Student: The target is CopZ, a bacterial copper chaperone: MSESKVLKAILRVEGMSCSHCASAVEKALRKIEGVVGVRVDLTENKAEVEYLGRDIKDIIDSFNRGSHYRVSLFNNGKEGQSFL

The starting design is an antibody Fv: VH: QVQLQQSDAELVKPGASVKISCKASGYTDTYVYMHWVKQKPEQGLEWIGYIILQVGYTKYNEKFKGKATLTADKSSSTAYMQLNSLTSEDSAVYFCKMSYYDYWGQGTTLTVSS VL: DIVMTQSQKFMSTSLGNRVSVTCKASQNIGKDLAWFQQKPGQSPKTLIYSASERASGVPDRFTGSGSGTDFTLTINNVQSEDLAEYFCQQNLLLPYTFGGGTKLEIK

How does it sit?

Tutor: Every structure and effect on binding here is computed, not measured. Numbering runs sequentially along each chain, and binder residues are marked HC (heavy chain) or LC (light chain).

HC Tyr33, Tyr50 and Ser99 and LC Tyr96 surround target Glu33. HC Tyr31, Ile52, Tyr57 and Tyr100 reach target Leu52, Val36 and Arg54. LC Leu92, Leu93 and Leu94 lie against the target's helical residues Lys31, Ser62, Arg65 and Gly66, while LC Asp32 forms a salt bridge with Arg65.

Student: What's LC L92M likely to do to binding?

Tutor: Likely diminish it. LC Leu92, in CDR-L3, rests against target Ser62, Arg65 and Gly66. Methionine is more flexible and may fit less snugly, but this design's pose is too uncertain to tell.

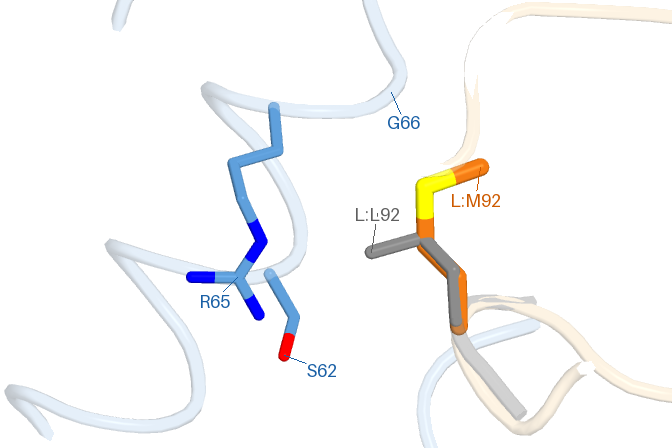
LC L92M near target Ser62, Arg65 and Gly66, with the old side chain gray, the new one orange and target residues blue. Dashes in these pictures mark polar contacts in a single prediction; the description keeps to bonds found in a majority of the models.

Student: How does LC L93V change affinity?

Tutor: Probably lowers it. LC Leu93 leans on target Lys31 and Gly66. No reliable pose emerges with valine, which may be too short to reach them.

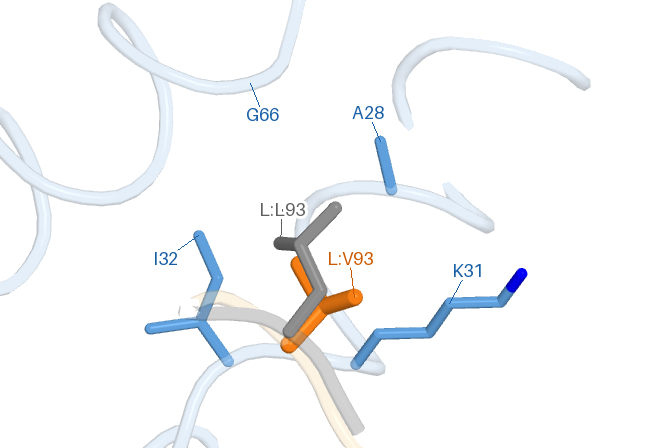
LC L93V near target Lys31 and Gly66.

Student: Does the antibody bind better with LC Y96S?

Tutor: No, it is predicted to bind worse. LC Tyr96 both presses against target Glu33 and hydrogen-bonds to it. Serine keeps a hydroxyl but presumably lacks the reach, though its placement is unresolved.

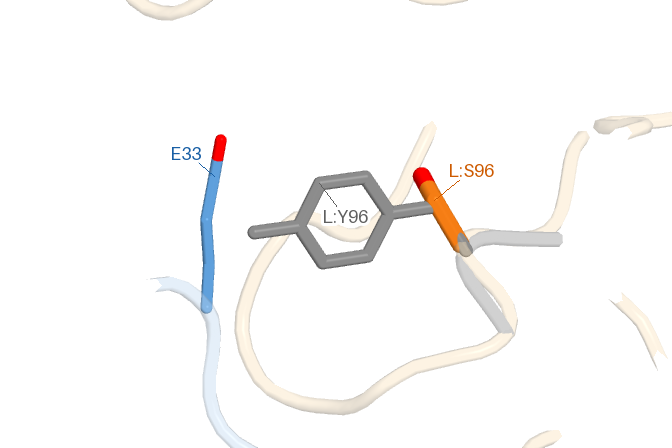
LC Y96S near target Glu33.

Student: Would LC N91Q be preferred over the best design so far?

Tutor: Yes, it is predicted to bind better, and it is carried forward. Neither amide at this CDR-L3 position touches the target consistently, and HC Tyr31 loses contact with target Ser4. The contacts don't explain the gain.

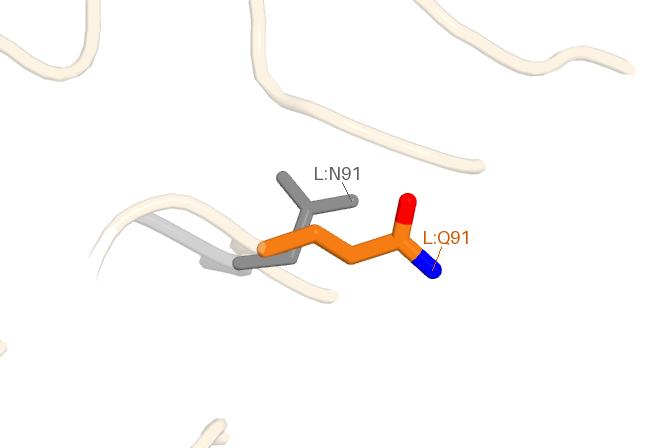
LC N91Q, with no target residue close enough to draw.

Student: What happens to binding with LC L94I?

Tutor: It likely falls sharply. LC Leu94 lies against target Lys31, and their backbones share a hydrogen bond. Isoleucine branches nearer the backbone and might disturb that pairing, although the model cannot place this design with confidence.

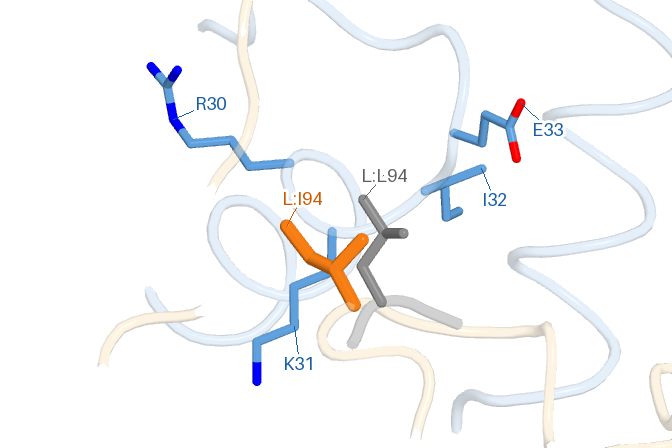
LC L94I near target Lys31.

Student: What's HC Y50R likely to do?

Tutor: Likely weaken binding greatly. HC Tyr50, in CDR-H2, covers target Glu33 and hydrogen-bonds to the Gly34 backbone. Arginine could in principle pair with glutamate, yet no dependable pose results. The ring's shape may matter more than opposite charge.

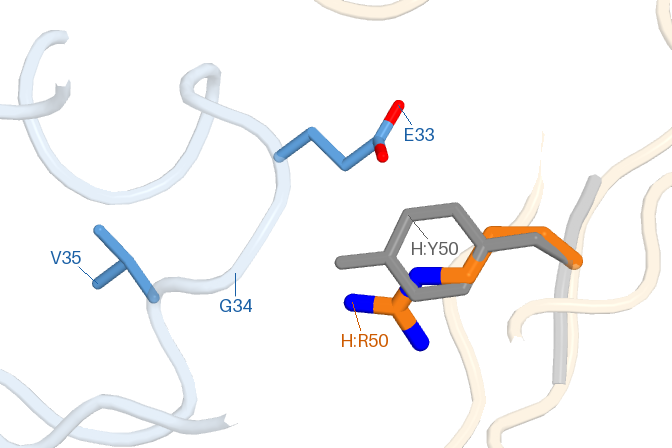
HC Y50R, laid onto the earlier design's pose, near target Glu33 and Gly34.

Student: How does HC Y33E change affinity?

Tutor: Probably lowers it a lot. HC Tyr33, in CDR-H1, lies over target Glu33 and Gly34 and hydrogen-bonds to the Leu52 backbone. The new pose is doubtful, but losing the ring and bringing an acid near another acid could both hurt.

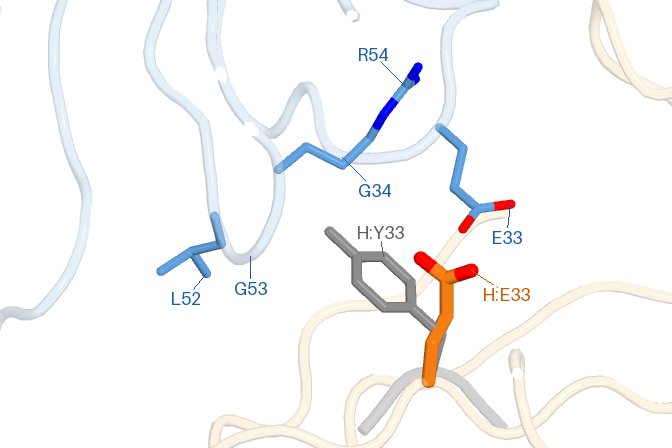
HC Y33E, laid onto the earlier design's pose, near target Glu33, Gly34 and Leu52.

Student: Does it bind better with LC L92F?

Tutor: No, worse by prediction. LC Leu92 now touches target Ser62 and Arg65. A bulky nonpolar ring may suit those polar residues poorly, though there is no firm pose to check.

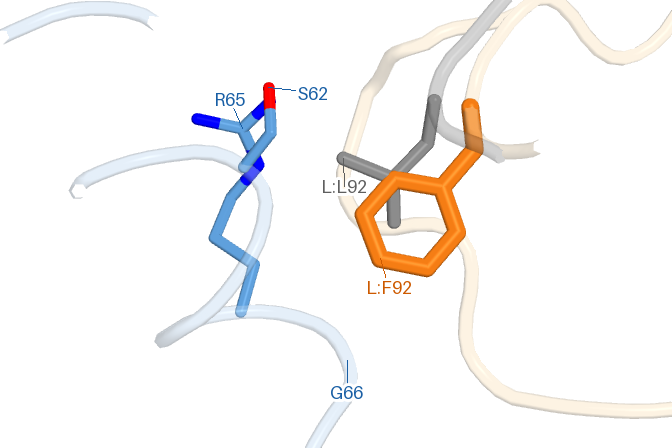
LC L92F near target Ser62 and Arg65.

Student: Would LC L92P be preferred?

Tutor: No, the best design so far is expected to bind far better. Proline restricts the backbone and could bend CDR-L3 away from target Ser62 and Arg65. That is inference, since the pose is unsettled.

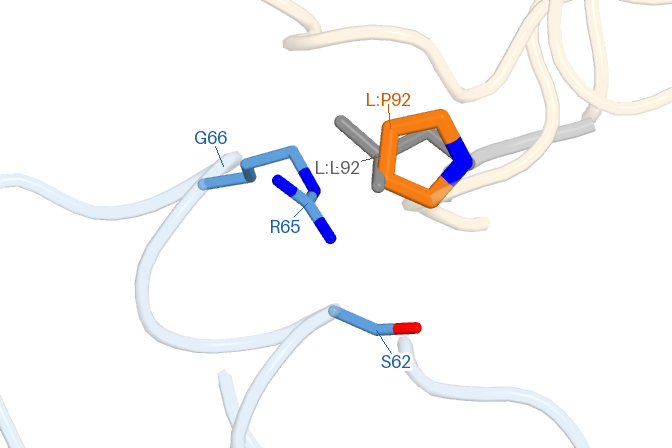
LC L92P near target Ser62 and Arg65.

Student: What happens to binding with LC Y96L?

Tutor: It likely drops steeply. The model finds no convincing arrangement. Leucine cannot replace tyrosine's hydrogen bond to target Glu33, and may leave that charge against a greasy surface.

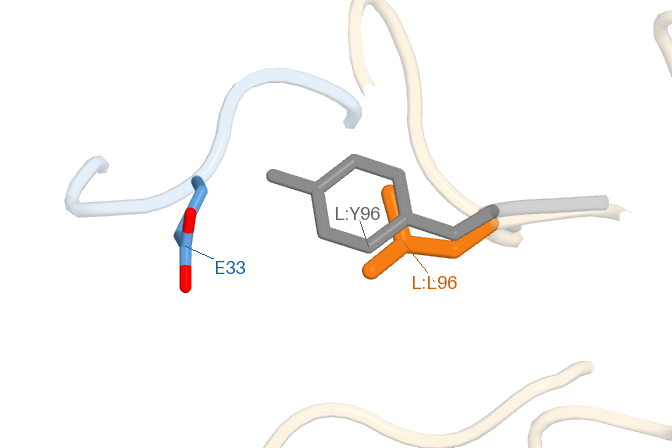
LC Y96L near target Glu33.

Student: What's LC Y96H likely to do?

Tutor: Likely diminish binding. Histidine still touches target Glu33 but loses the hydrogen bond, and a new one from HC His35 to Glu33 apparently doesn't compensate. All three replacements suggest this position needs tyrosine's length and hydroxyl together.

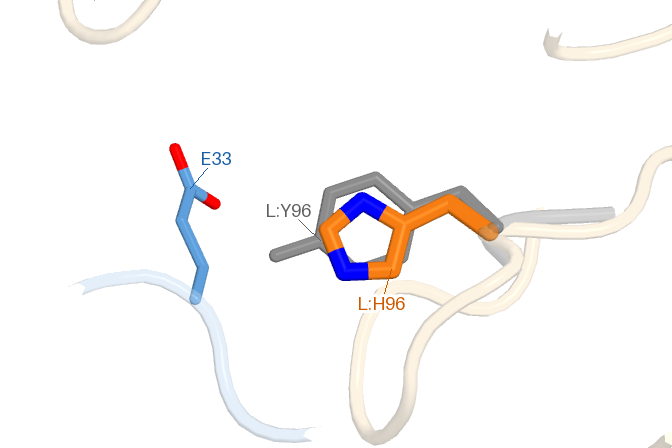
LC Y96H near target Glu33.

Student: How does HC Y57W/LC I29Y change affinity?

Tutor: Probably lowers it substantially. HC Tyr57, in CDR-H2, rests on target Val36, while LC Ile29, in CDR-L1, has no lasting target contact. Both changes add bulk and the pose becomes unreliable, so neither can be blamed individually.

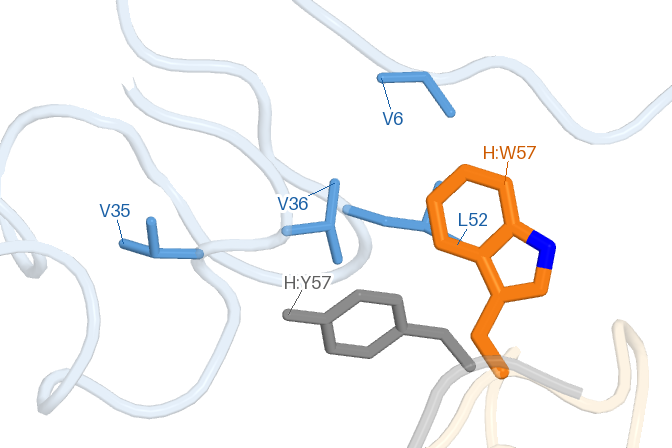
HC Y57W near target Val36 and Leu52.

Student: Does it bind better with HC Y57F alone?

Tutor: Yes, better in the prediction, making this the best design so far. Phenylalanine keeps the contact with target Val36, and HC His35 gains a hydrogen bond to target Glu33. A nonpolar valine plausibly needs only the ring, without a hydroxyl.

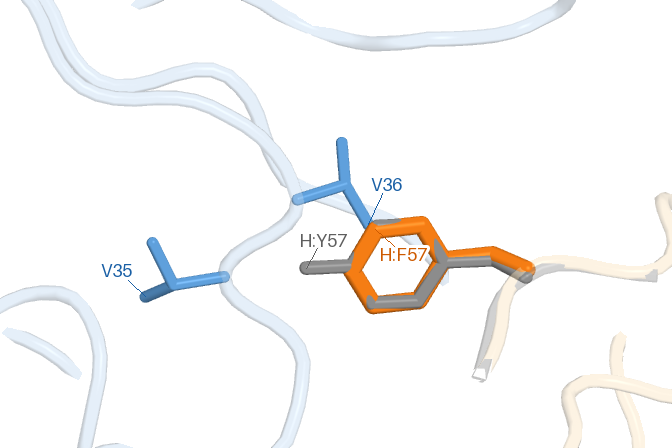
HC Y57F near target Val35 and Val36.

Student: Would HC Y33F/LC L92D be preferred?

Tutor: Yes, it is predicted to bind far better, and both changes stay. HC Phe33 trades the hydrogen bond to target Leu52's backbone for packing against that residue, and still covers Glu33, Gly34 and Gly53. LC Asp92 replaces leucine's packing with a hydrogen bond to target Ser62 and a salt bridge to Arg65. LC Asn28 also meets Arg65, while HC Tyr31 leaves Gly53. Both changes make chemical sense, but the credit cannot be divided.

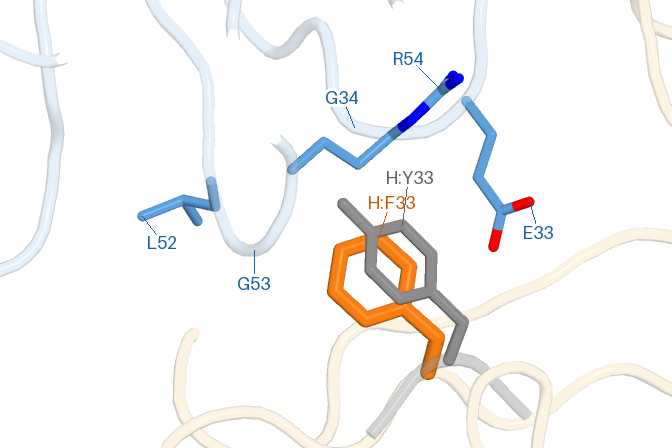
HC Y33F near target Glu33, Gly34, Leu52 and Gly53.

Student: What happens to binding with HC F33I?

Tutor: It likely goes down a long way. Isoleucine keeps only target Glu33, losing Gly34, Leu52 and Gly53. Being nonpolar seems insufficient: a flat ring can spread across glycines, whose backbone is unshielded by side chains.

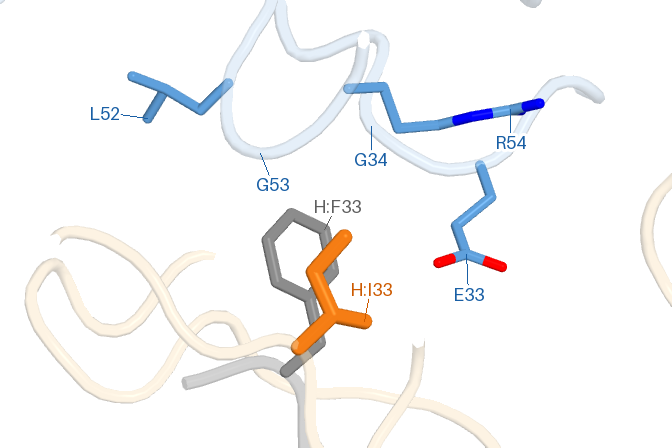
HC F33I near target Glu33, Gly34, Leu52 and Gly53.

Student: What's LC L93S likely to do?

Tutor: Likely cut binding severely. LC Leu93 sits against target Lys31, which serine only grazes, and a new backbone hydrogen bond between LC Asp92 and target Ser62 doesn't rescue it. Together with valine, this suggests a need for leucine's nonpolar reach.

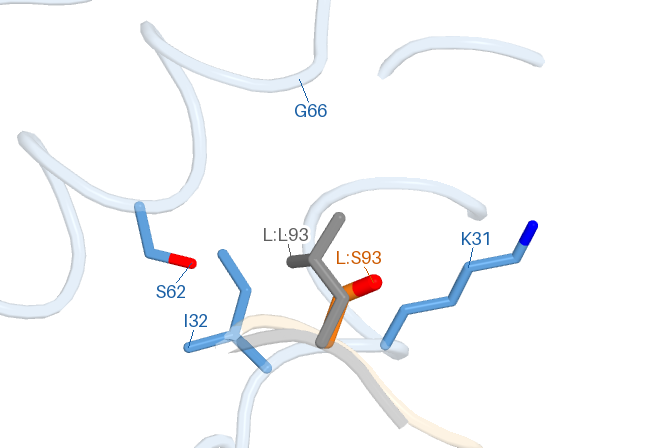
LC L93S near target Lys31 and Ser62.

Student: How does LC D32L change affinity?

Tutor: Probably raises it, so the change is kept. This CDR-L1 position gives up its salt bridge to target Arg65, and leucine only brushes Ser62 and Arg65. The contacts alone don't explain the gain. With LC Asp92 already pairing with Arg65, a second nearby acid may have been a burden.

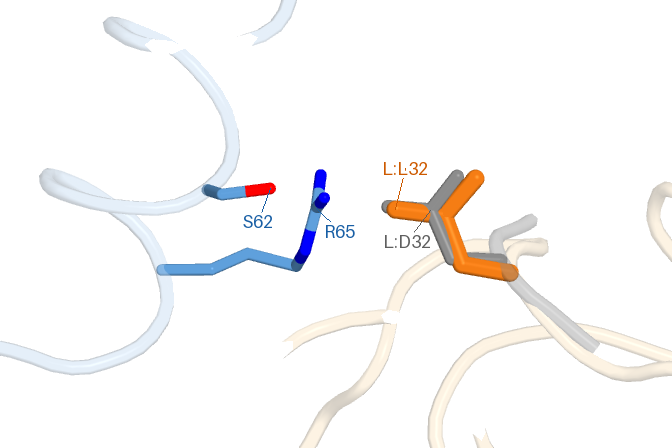
LC D32L near target Ser62 and Arg65.

Student: Does it bind better with HC Y100E?

Tutor: No, about the same by prediction, so tyrosine stays. HC Tyr100, in CDR-H3, now hydrogen-bonds to target Gly53's backbone, whereas glutamate makes no stable contact, even with Arg54. That hydrogen bond seems to contribute little.

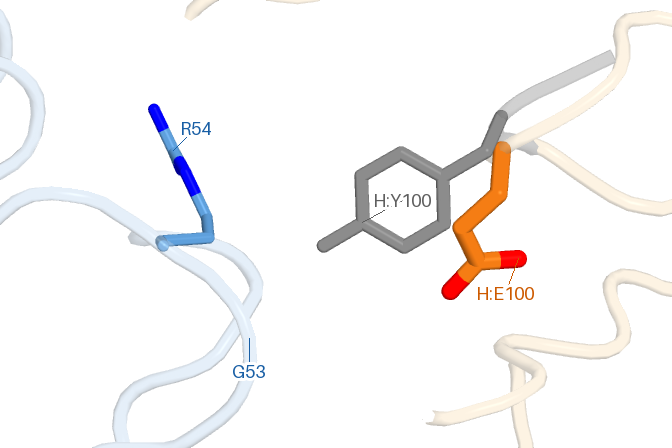
HC Y100E near target Gly53 and Arg54.

Student: Which design is best overall?

Tutor: The one with HC Y33F/Y57F and LC D32L/N91Q/L92D. Its modelled interface is confident, and it is predicted to bind far better than the start: VH: QVQLQQSDAELVKPGASVKISCKASGYTDTYVFMHWVKQKPEQGLEWIGYIILQVGFTKYNEKFKGKATLTADKSSSTAYMQLNSLTSEDSAVYFCKMSYYDYWGQGTTLTVSS VL: DIVMTQSQKFMSTSLGNRVSVTCKASQNIGKLLAWFQQKPGQSPKTLIYSASERASGVPDRFTGSGSGTDFTLTINNVQSEDLAEYFCQQQDLLPYTFGGGTKLEIK

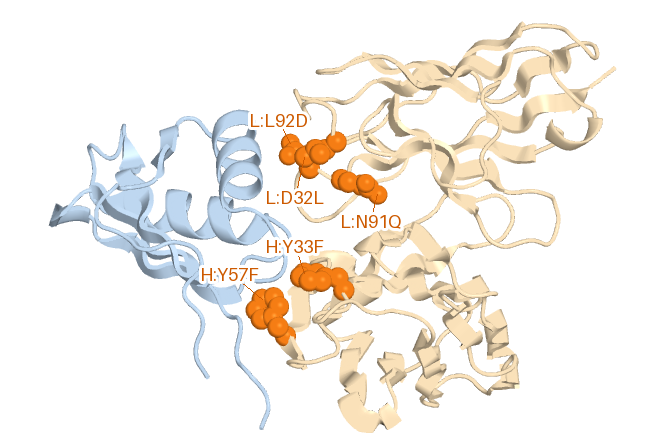
The final complex, with the target pale blue, the binder pale orange and side chains that differ from the start as orange spheres.

Student: What does this target want from a binder?

Tutor: The predictions favor enclosing target Glu33 with rings and hydrogen-bond donors: HC Tyr50 and LC Tyr96, joined by HC His35 and Ser99. They favor an aromatic ring at HC 33 across target Gly34, Leu52 and Gly53, phenylalanine at HC 57 against Val36, and leucine at LC 93 and 94 by Lys31.

Near target Ser62 and Arg65, the favored combination is aspartate at LC 92 with leucine at LC 32, though that aspartate was only introduced alongside HC Phe33. Glutamine is preferred at LC 91 for unclear reasons, and HC 100 accepts tyrosine or glutamate.

The predictions argue against removing the rings around target Glu33, even for a positive charge, against shortening or rebranching the leucines by Lys31, and against methionine, phenylalanine or especially proline at LC 92.